Nanobody variants against a Ruminococcus Xre domain antitoxin

The target was the Xre domain antitoxin component of a Ruminococcus toxin-antitoxin system.

Target sequence: MIDFNTFCTLYEDAKACDSEVKYVMERGWQEWMSEIADTDKIADVLRRIYTMANEGFAAVVRQYKNMRQMCQLLGIPYSTAQKWSLGKQKPASYLLMLMVYATVNYDKMQK

Starting nanobody sequence: ELQLVESGGGLVQAGGSLTVSCAASGDTSGFYFWGWSRQAPGKERELVAVIFWRSTAFYADTVKGRFTISRDNAKNTLYLQMNSLKPEDTAMYYCSAGLWRGGKRELHWGQGTQVTVSG

Backbone model:
């Protein structure tokens, strides 16, 4: 599991990179990864962070079966998520980052 | 010590296919990436495709859907299968690998193999 400080660095690096392959090559390798046995899981996490950081709320929703499931799991009012989805409002940048953080940790909670 | 040797480059018509190979002279199990970059004359070298650790592939947007990267660990060889080639794919293709050794990142490059797409 990636701690919050490490996640924030990976998230901000993903927003700053203009290509996924460059992100993985230059920013995705870190010393802590050598301690993780399942390197394919690391790759999946990096890809998901990159996609959500660069595509935004729509990419977060796609990680779930549907928007209602996402709202139930993340504790977001459905009407609020609808406004974000329709472009009527935008989530604050820090809130999107926190949604991405929760989403990449979701697999372990679901088993 | 570690050597990477590319092969399989050549001349191909637009729309055609070509596979380039990269043979490694040693154990590849420690590679945290193994991949391809390319450099056209007068341009900067750009990343094309990488395999992250054992199997997960990442591609540049300009080649997604057309190129496939793979590795054969028994032969210590990396492949790049290039389909639907375009003149703008013309470049010297370099194999590269990254290792973690002695607490430091090591980056290795091959000599390159020329791919030329005409038409």
């Amino acid at each position: 599991m990636i701690d919050f400080n490490t996640f924030c660095t990976l998230y901000e690096d993903a927003k700053a990179c203009d290509s996924e392959v460059k992100y993985v090559m230059e920013r995705g390798w870190q010393e802590w990864m050598s301690e993780i046995a399942d390197t394919d899981k690391i790759a999946d996490v990096l890809r998901r962070i990159y996609t959500m950081a660069n595509e935004g709320f729509a990419a977060v929703v796609r990680q779930y079966k549907n928007m209602r499931q996402m709202c139930q799991l993340l504790g977001i009012p459905y009407s609020t998520a609808q406004k974000w989805s329709l472009g009527k409002q935008k989530p604050a940048s820090y809130l999107l980052m926190l949604m991405v953080y929760a989403t990449v940790n979701y697999d372990k909670m679901q088993k | 010590e570690l050597q990477l040797v590319e092969s399989g480059g050549g001349l191909v018509q637009a729309g055609g296919s070509l596979t380039v190979s990269c043979a490694a002279s040693g154990d590849t199990s420690g590679f945290y990436f193994w991949g391809w970059s390319r450099q056209a004359p007068g341009k900067e070298r750009e990343l094309v495709a990488v395999i992250f650790w054992r199997s997960t592939a990442f591609y540049a947007d300009t080649v997604k859907g057309r190129f496939t990267i793979s590795r054969d660990n028994a032969k210590n060889t990396l492949y790049l299968q290039m389909n639907s080639l375009k003149p703008e794919d013309t470049a010297m293709y370099y194999c590269s690998a990254g290792l973690w050794r002695g607490g430091k990142r090591e980056l290795h490059w091959g000599q390159g193999t020329q791919v030329t797409v005409s038409g």

All structures were predicted and all effects scored by computer, with nothing measured in the laboratory.

Trial 1. With F33L in CDR1 and F58Y in CDR2, predicted binding was far weaker than for the starting design. Binder F33 had rested on target M25, and binder F58 on target E20, V21, V24, A43 and R47. The variant could not be placed reliably. A hydroxyl may suit the largely nonpolar site of F58 poorly, but neither substitution was tested alone.

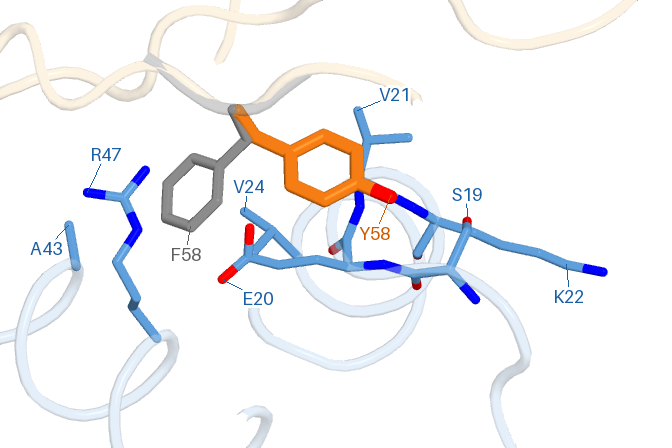
F58Y is overlaid on the earlier pose near target E20, V21, V24, A43 and R47, with the old side chain gray, the new one orange and target residues blue. Here and below, any dashes link polar atoms that lie close in one sampled model; the description keeps to bonds found in a majority of the models.

Trial 2. Y32V in CDR1, with V50T and S55N in CDR2, left predicted affinity about the same, and the parent sequence was kept. Binder V32 still lay against target W29, while binder T50 touched target M25 as well as V21. Binder position 55 lost its hydrogen bond to target D40. New contacts, including a hydrogen bond from binder R105 to the target W29 backbone, may have compensated.

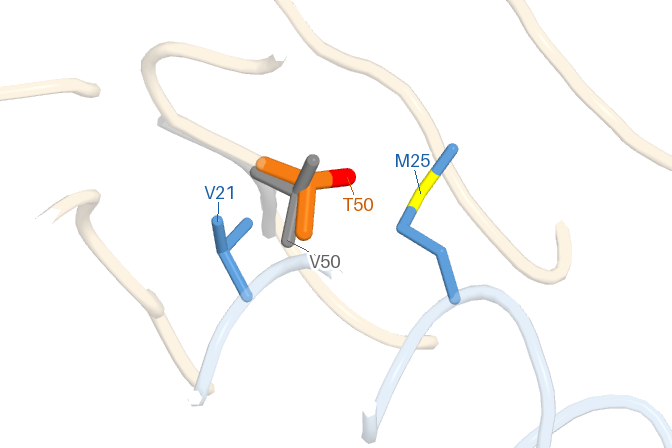
V50T is shown beside target V21 and M25.

Trial 3. Pairing V50T with S55R had no appreciable predicted effect, and neither was retained. Threonine, similar in size to valine, preserved the contact with target V21. Arginine replaced the hydrogen bond to target D40 with a salt bridge, a gain perhaps offset by binder Y32 losing contact with target W29.

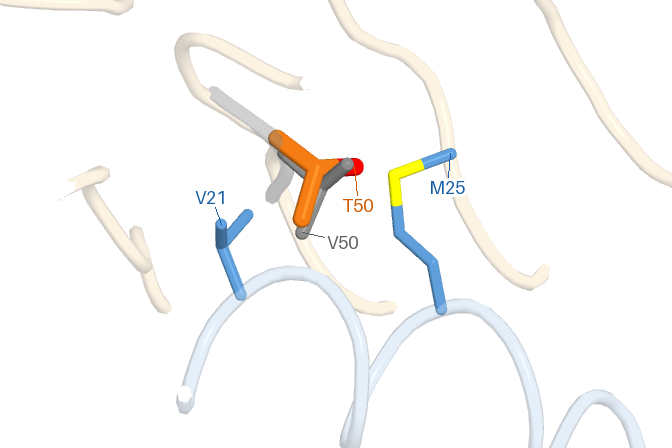
V50T appears with target V21 and M25.

Trial 4. The CDR2 variant S55H, T56Y and A57W was far inferior by the score. In the parent sequence, S55 and T56 had hydrogen-bonded to target D40, and the A57 backbone to target R47. No dependable complex emerged, possibly because three adjacent bulky rings could not fit this closely bonded stretch.

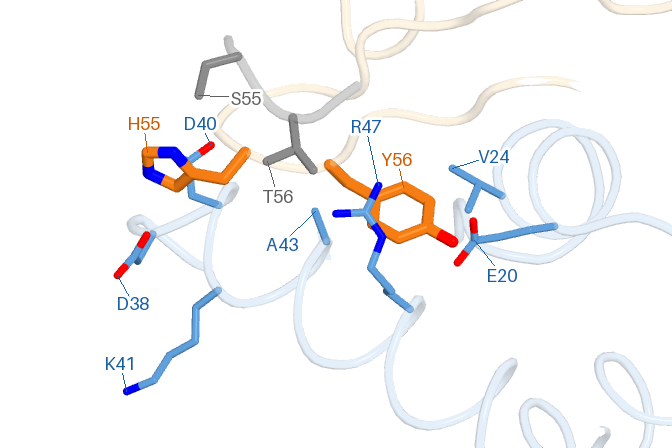
T56Y and S55H are overlaid on the earlier pose near target D40, A43 and R47.

Trial 5. Predicted affinity fell sharply with V50E and F52G in CDR2. Binder V50 had touched target V21, and binder F52 had sat among target V24, I42, A43 and L46. The new pose was uncertain, but removing a ring and adding a charge would both be expected to suit this hydrophobic surface badly.

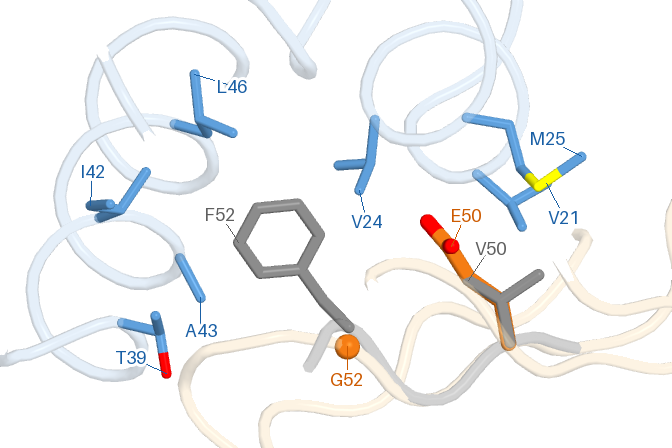
F52G and V50E are laid onto the earlier pose beside target V21, V24, I42, A43 and L46.

Trial 6. A variant carrying F33P, F52W and the CDR3 substitution W100D was predicted to bind far more weakly. Three aromatic contacts changed at once, including that of binder W100 with target W29 and E31, and no reliable pose resulted. Loop distortion by proline, crowding by tryptophan and lost packing with aspartate were all plausible causes.

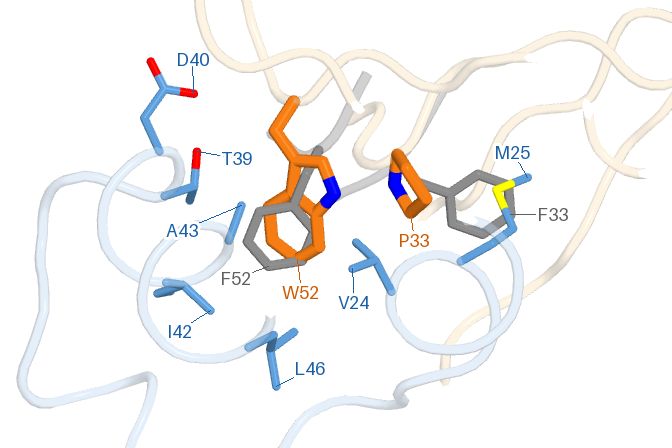
F52W and F33P are shown with target V24, M25, I42, A43 and L46.

Trial 7. For F52Y, Y59A in CDR2 and W100S, the predicted effect was strongly negative. Binder Y59 had only grazed target V21, so a hydroxyl in the nonpolar site of binder F52, or the loss of tryptophan against target W29, seemed likelier causes. The modelled complex was too uncertain to tell.

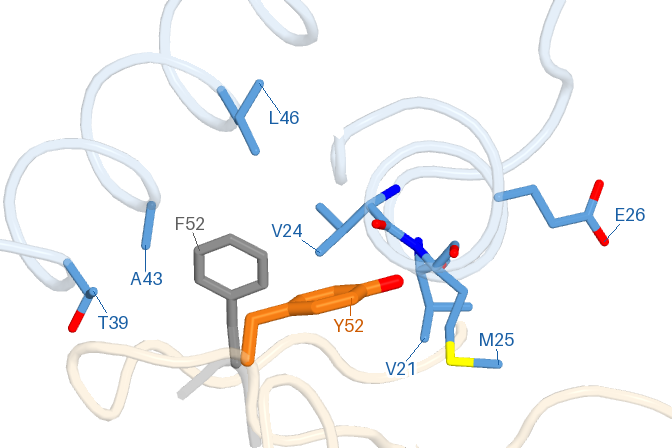
F52Y is overlaid on the earlier pose among target V24, M25, T39, A43 and L46.

Trial 8. With W53S and S55G in CDR2 and R105P in CDR3, predicted binding was stronger, and this variant became the parent sequence. Binder W53 had leaned on target W29 and T39, whereas serine hydrogen-bonded to target T39 and D40. Binder G55 bonded to target D40 through its backbone, and proline packed against target W29 where arginine had only brushed target M25. Binder F52 exchanged target I42 and L46 for T39. Smaller residues may have let CDR2 settle against the target helix, although no substitution was isolated.

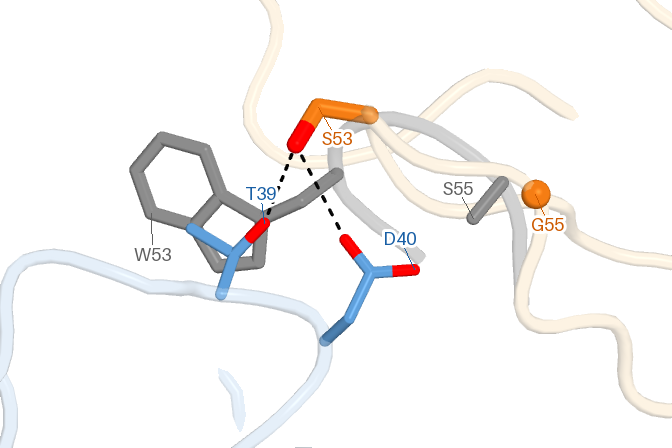
W53S and S55G are shown at target T39 and D40, with the old binder laid onto the new pose.

Trial 9. R54N and G55Y in CDR2 made predicted binding weaker than that of the new parent sequence. Binder R54 had formed a salt bridge with target D38, and both replaced residues had made backbone hydrogen bonds to target D40. Asparagine made only glancing contacts and tyrosine no consistent ones, suggesting that the loop had lost its hold on this acidic patch.

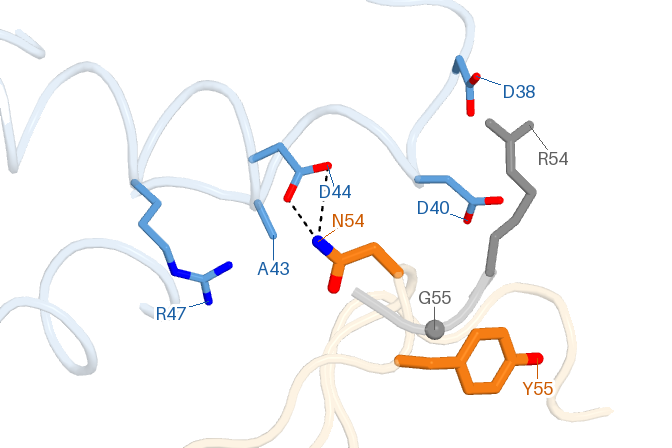
R54N and G55Y are drawn with target D38, D40, A43, D44 and R47.

Trial 10. Predicted affinity rose with S53N and the CDR3 substitution L99F, and both were carried forward. Binder N53 kept the backbone hydrogen bond to target D40 but lacked serine's side-chain bonds. Binder L99 had skimmed target W29, while F99 had no stable contact. These contacts did not explain the gain.

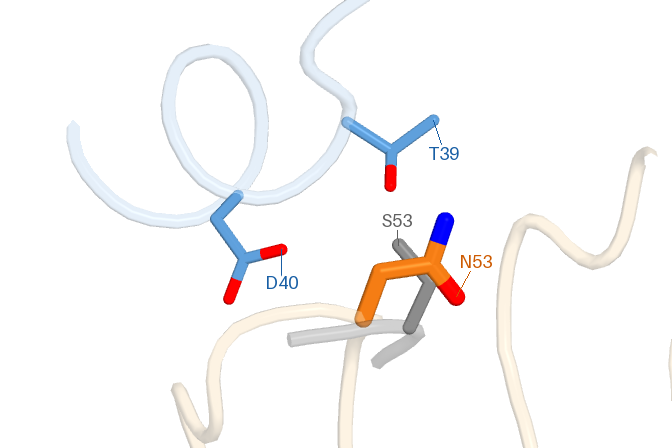
S53N is shown beside target T39 and D40.

Trial 11. Together, Y32F, F58Y and W100F were far inferior to the parent sequence by the score. Binder Y32 had contacted target W29 and T39, and binder W100 target W29 and S34. Although all three positions stayed aromatic, no trustworthy pose was found. F58Y also featured in trial 1, which cast suspicion on its hydroxyl without isolating it.

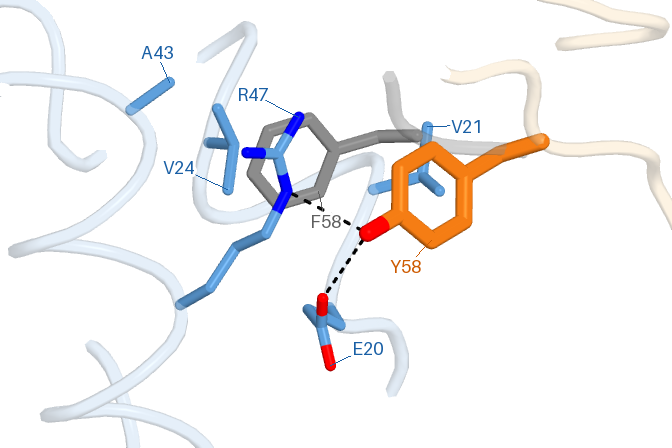
F58Y appears among target E20, V21, V24, A43 and R47.

Trial 12. N53R with F58N had a large negative predicted effect. The binder could not be positioned with confidence. Asparagine probably could not replace a phenyl ring against target V21, V24 and A43, and arginine may have crowded the backbone hydrogen bond to target D40.

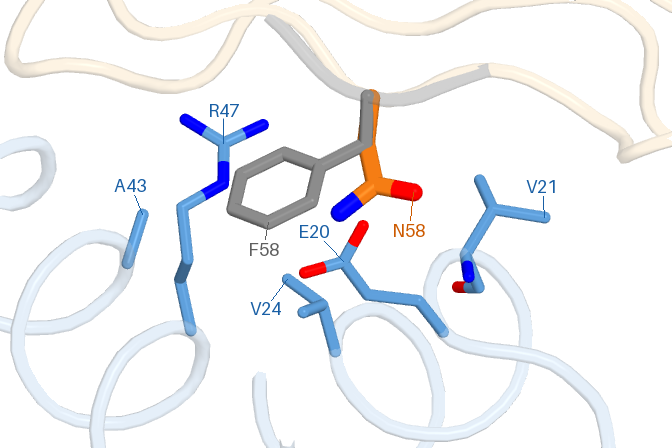
F58N is overlaid on the earlier pose near target E20, V21, V24, A43 and R47.

Trial 13. After V50W and A57D, predicted affinity fell steeply. Binder V50 had rested against target M25, and binder A57 had bonded to target R47 through its backbone. With no dependable pose the cause remained open, but tryptophan may have been too large, and a nearby arginine did not guarantee aspartate a salt bridge.

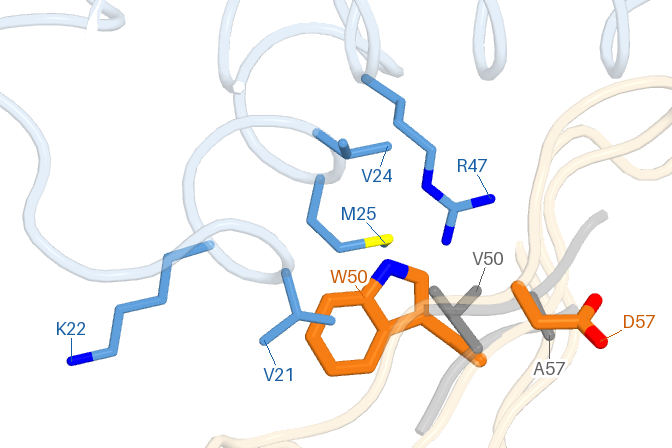
V50W and A57D are laid onto the earlier pose beside target V21, M25 and R47.

Trial 14. The variant with N53G and G55R was predicted to bind more tightly and became the parent sequence. Binder position 53 gave up its hydrogen bond to target D40, while R55 kept its own backbone bond and added packing and a salt bridge to that aspartate. Binder Y32 gained a hydrogen bond to the target G28 backbone, although binder R54 lost its salt bridge with target D38. Since R55 had brought no net gain in trial 3, any benefit may depend on its neighbors, such as the flexible G53.

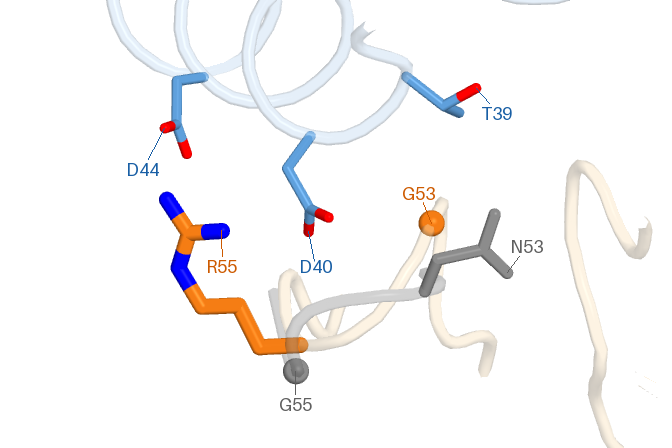
G55R and N53G are shown with target T39, D40 and D44.

Trial 15. Predicted binding was far weaker with Y59E and F99V. Binder position 59 lost a faint contact with target V21, and binder position 99 only grazed target W29 before and after, which hardly explained so large a change. The effect may have been indirect, as the binder Y32 hydrogen bond moved from target G28 to V24 and binder V50 left target M25.

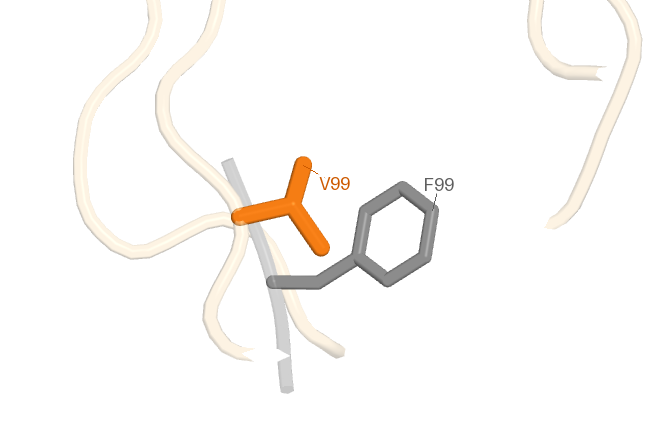
F99V is shown with no target residue close enough to draw.

Trial 16. Combining F33I with G53S made predicted affinity fall markedly. Isoleucine retained contact with target M25 and W29, and serine added hydrogen bonds to target T39 and D40. However, binder Y32 lost its hold on target G28, and binder F52 on target M25. Serine had been part of the gain in trial 8, so the missing F33 ring was a plausible, though unproven, cause.

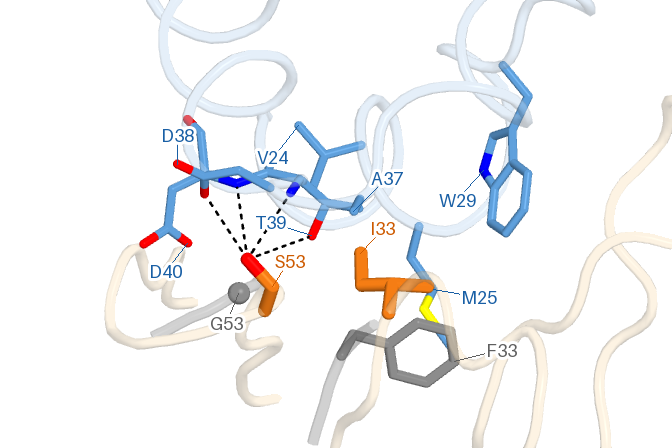
G53S and F33I are drawn with target M25, W29, T39 and D40.

Trial 17. With V50Y and F58S, the binder was predicted to bind far more weakly. Tyrosine reached target V21 as well as M25. Serine hydrogen-bonded to target E20 and still touched V21, but lost the phenyl ring's contacts with target V24, A43 and R47. The new polar bond probably could not make up for that packing, and the bulkier tyrosine may also have displaced its neighbors.

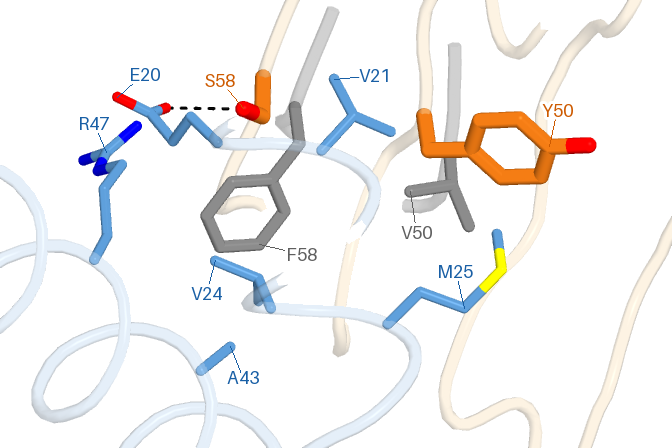
F58S and V50Y are shown among target E20, V21, V24, M25, A43 and R47.

The best design overall came from trial 14. It differed from the start by W53G, S55R, L99F and R105P, and had far stronger predicted binding and a confidently modelled interface.

Final sequence: ELQLVESGGGLVQAGGSLTVSCAASGDTSGFYFWGWSRQAPGKERELVAVIFGRRTAFYADTVKGRFTISRDNAKNTLYLQMNSLKPEDTAMYYCSAGFWRGGKPELHWGQGTQVTVSG

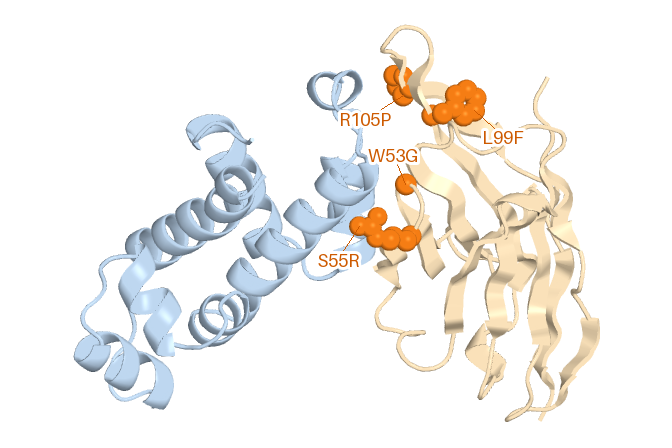
The whole final complex is shown with the target pale blue, the binder pale orange and the side chains that differ from the start as orange spheres.

The predictions favored a binder that covered the target's nonpolar helical surface around V21, V24, M25 and A43 with phenylalanines at binder positions 52 and 58, supported by framework L47 and a compact residue at position 50. Target W29 was surrounded by binder Y32, F33, W100, P105 and L107, suggesting a preference for rings and other nonpolar side chains at that loop. Target D40 was best met by backbone hydrogen bonds from binder positions 54 to 56, the T56 hydroxyl and a positive R55, with glycine at position 53. A backbone bond from binder A57 to target R47 and a salt bridge from binder K64 to target E20 completed the interface.

The predictions disfavored variants with polar replacements at binder positions 52 or 58, bulk or charge at 50, large rings at 55 to 57, or the loss of F33 or W100. Extra hydrogen bonds did not rescue variants that gave up aromatic packing at binder positions 33 or 58. Because every trial combined substitutions, these preferences for individual positions remained inferences.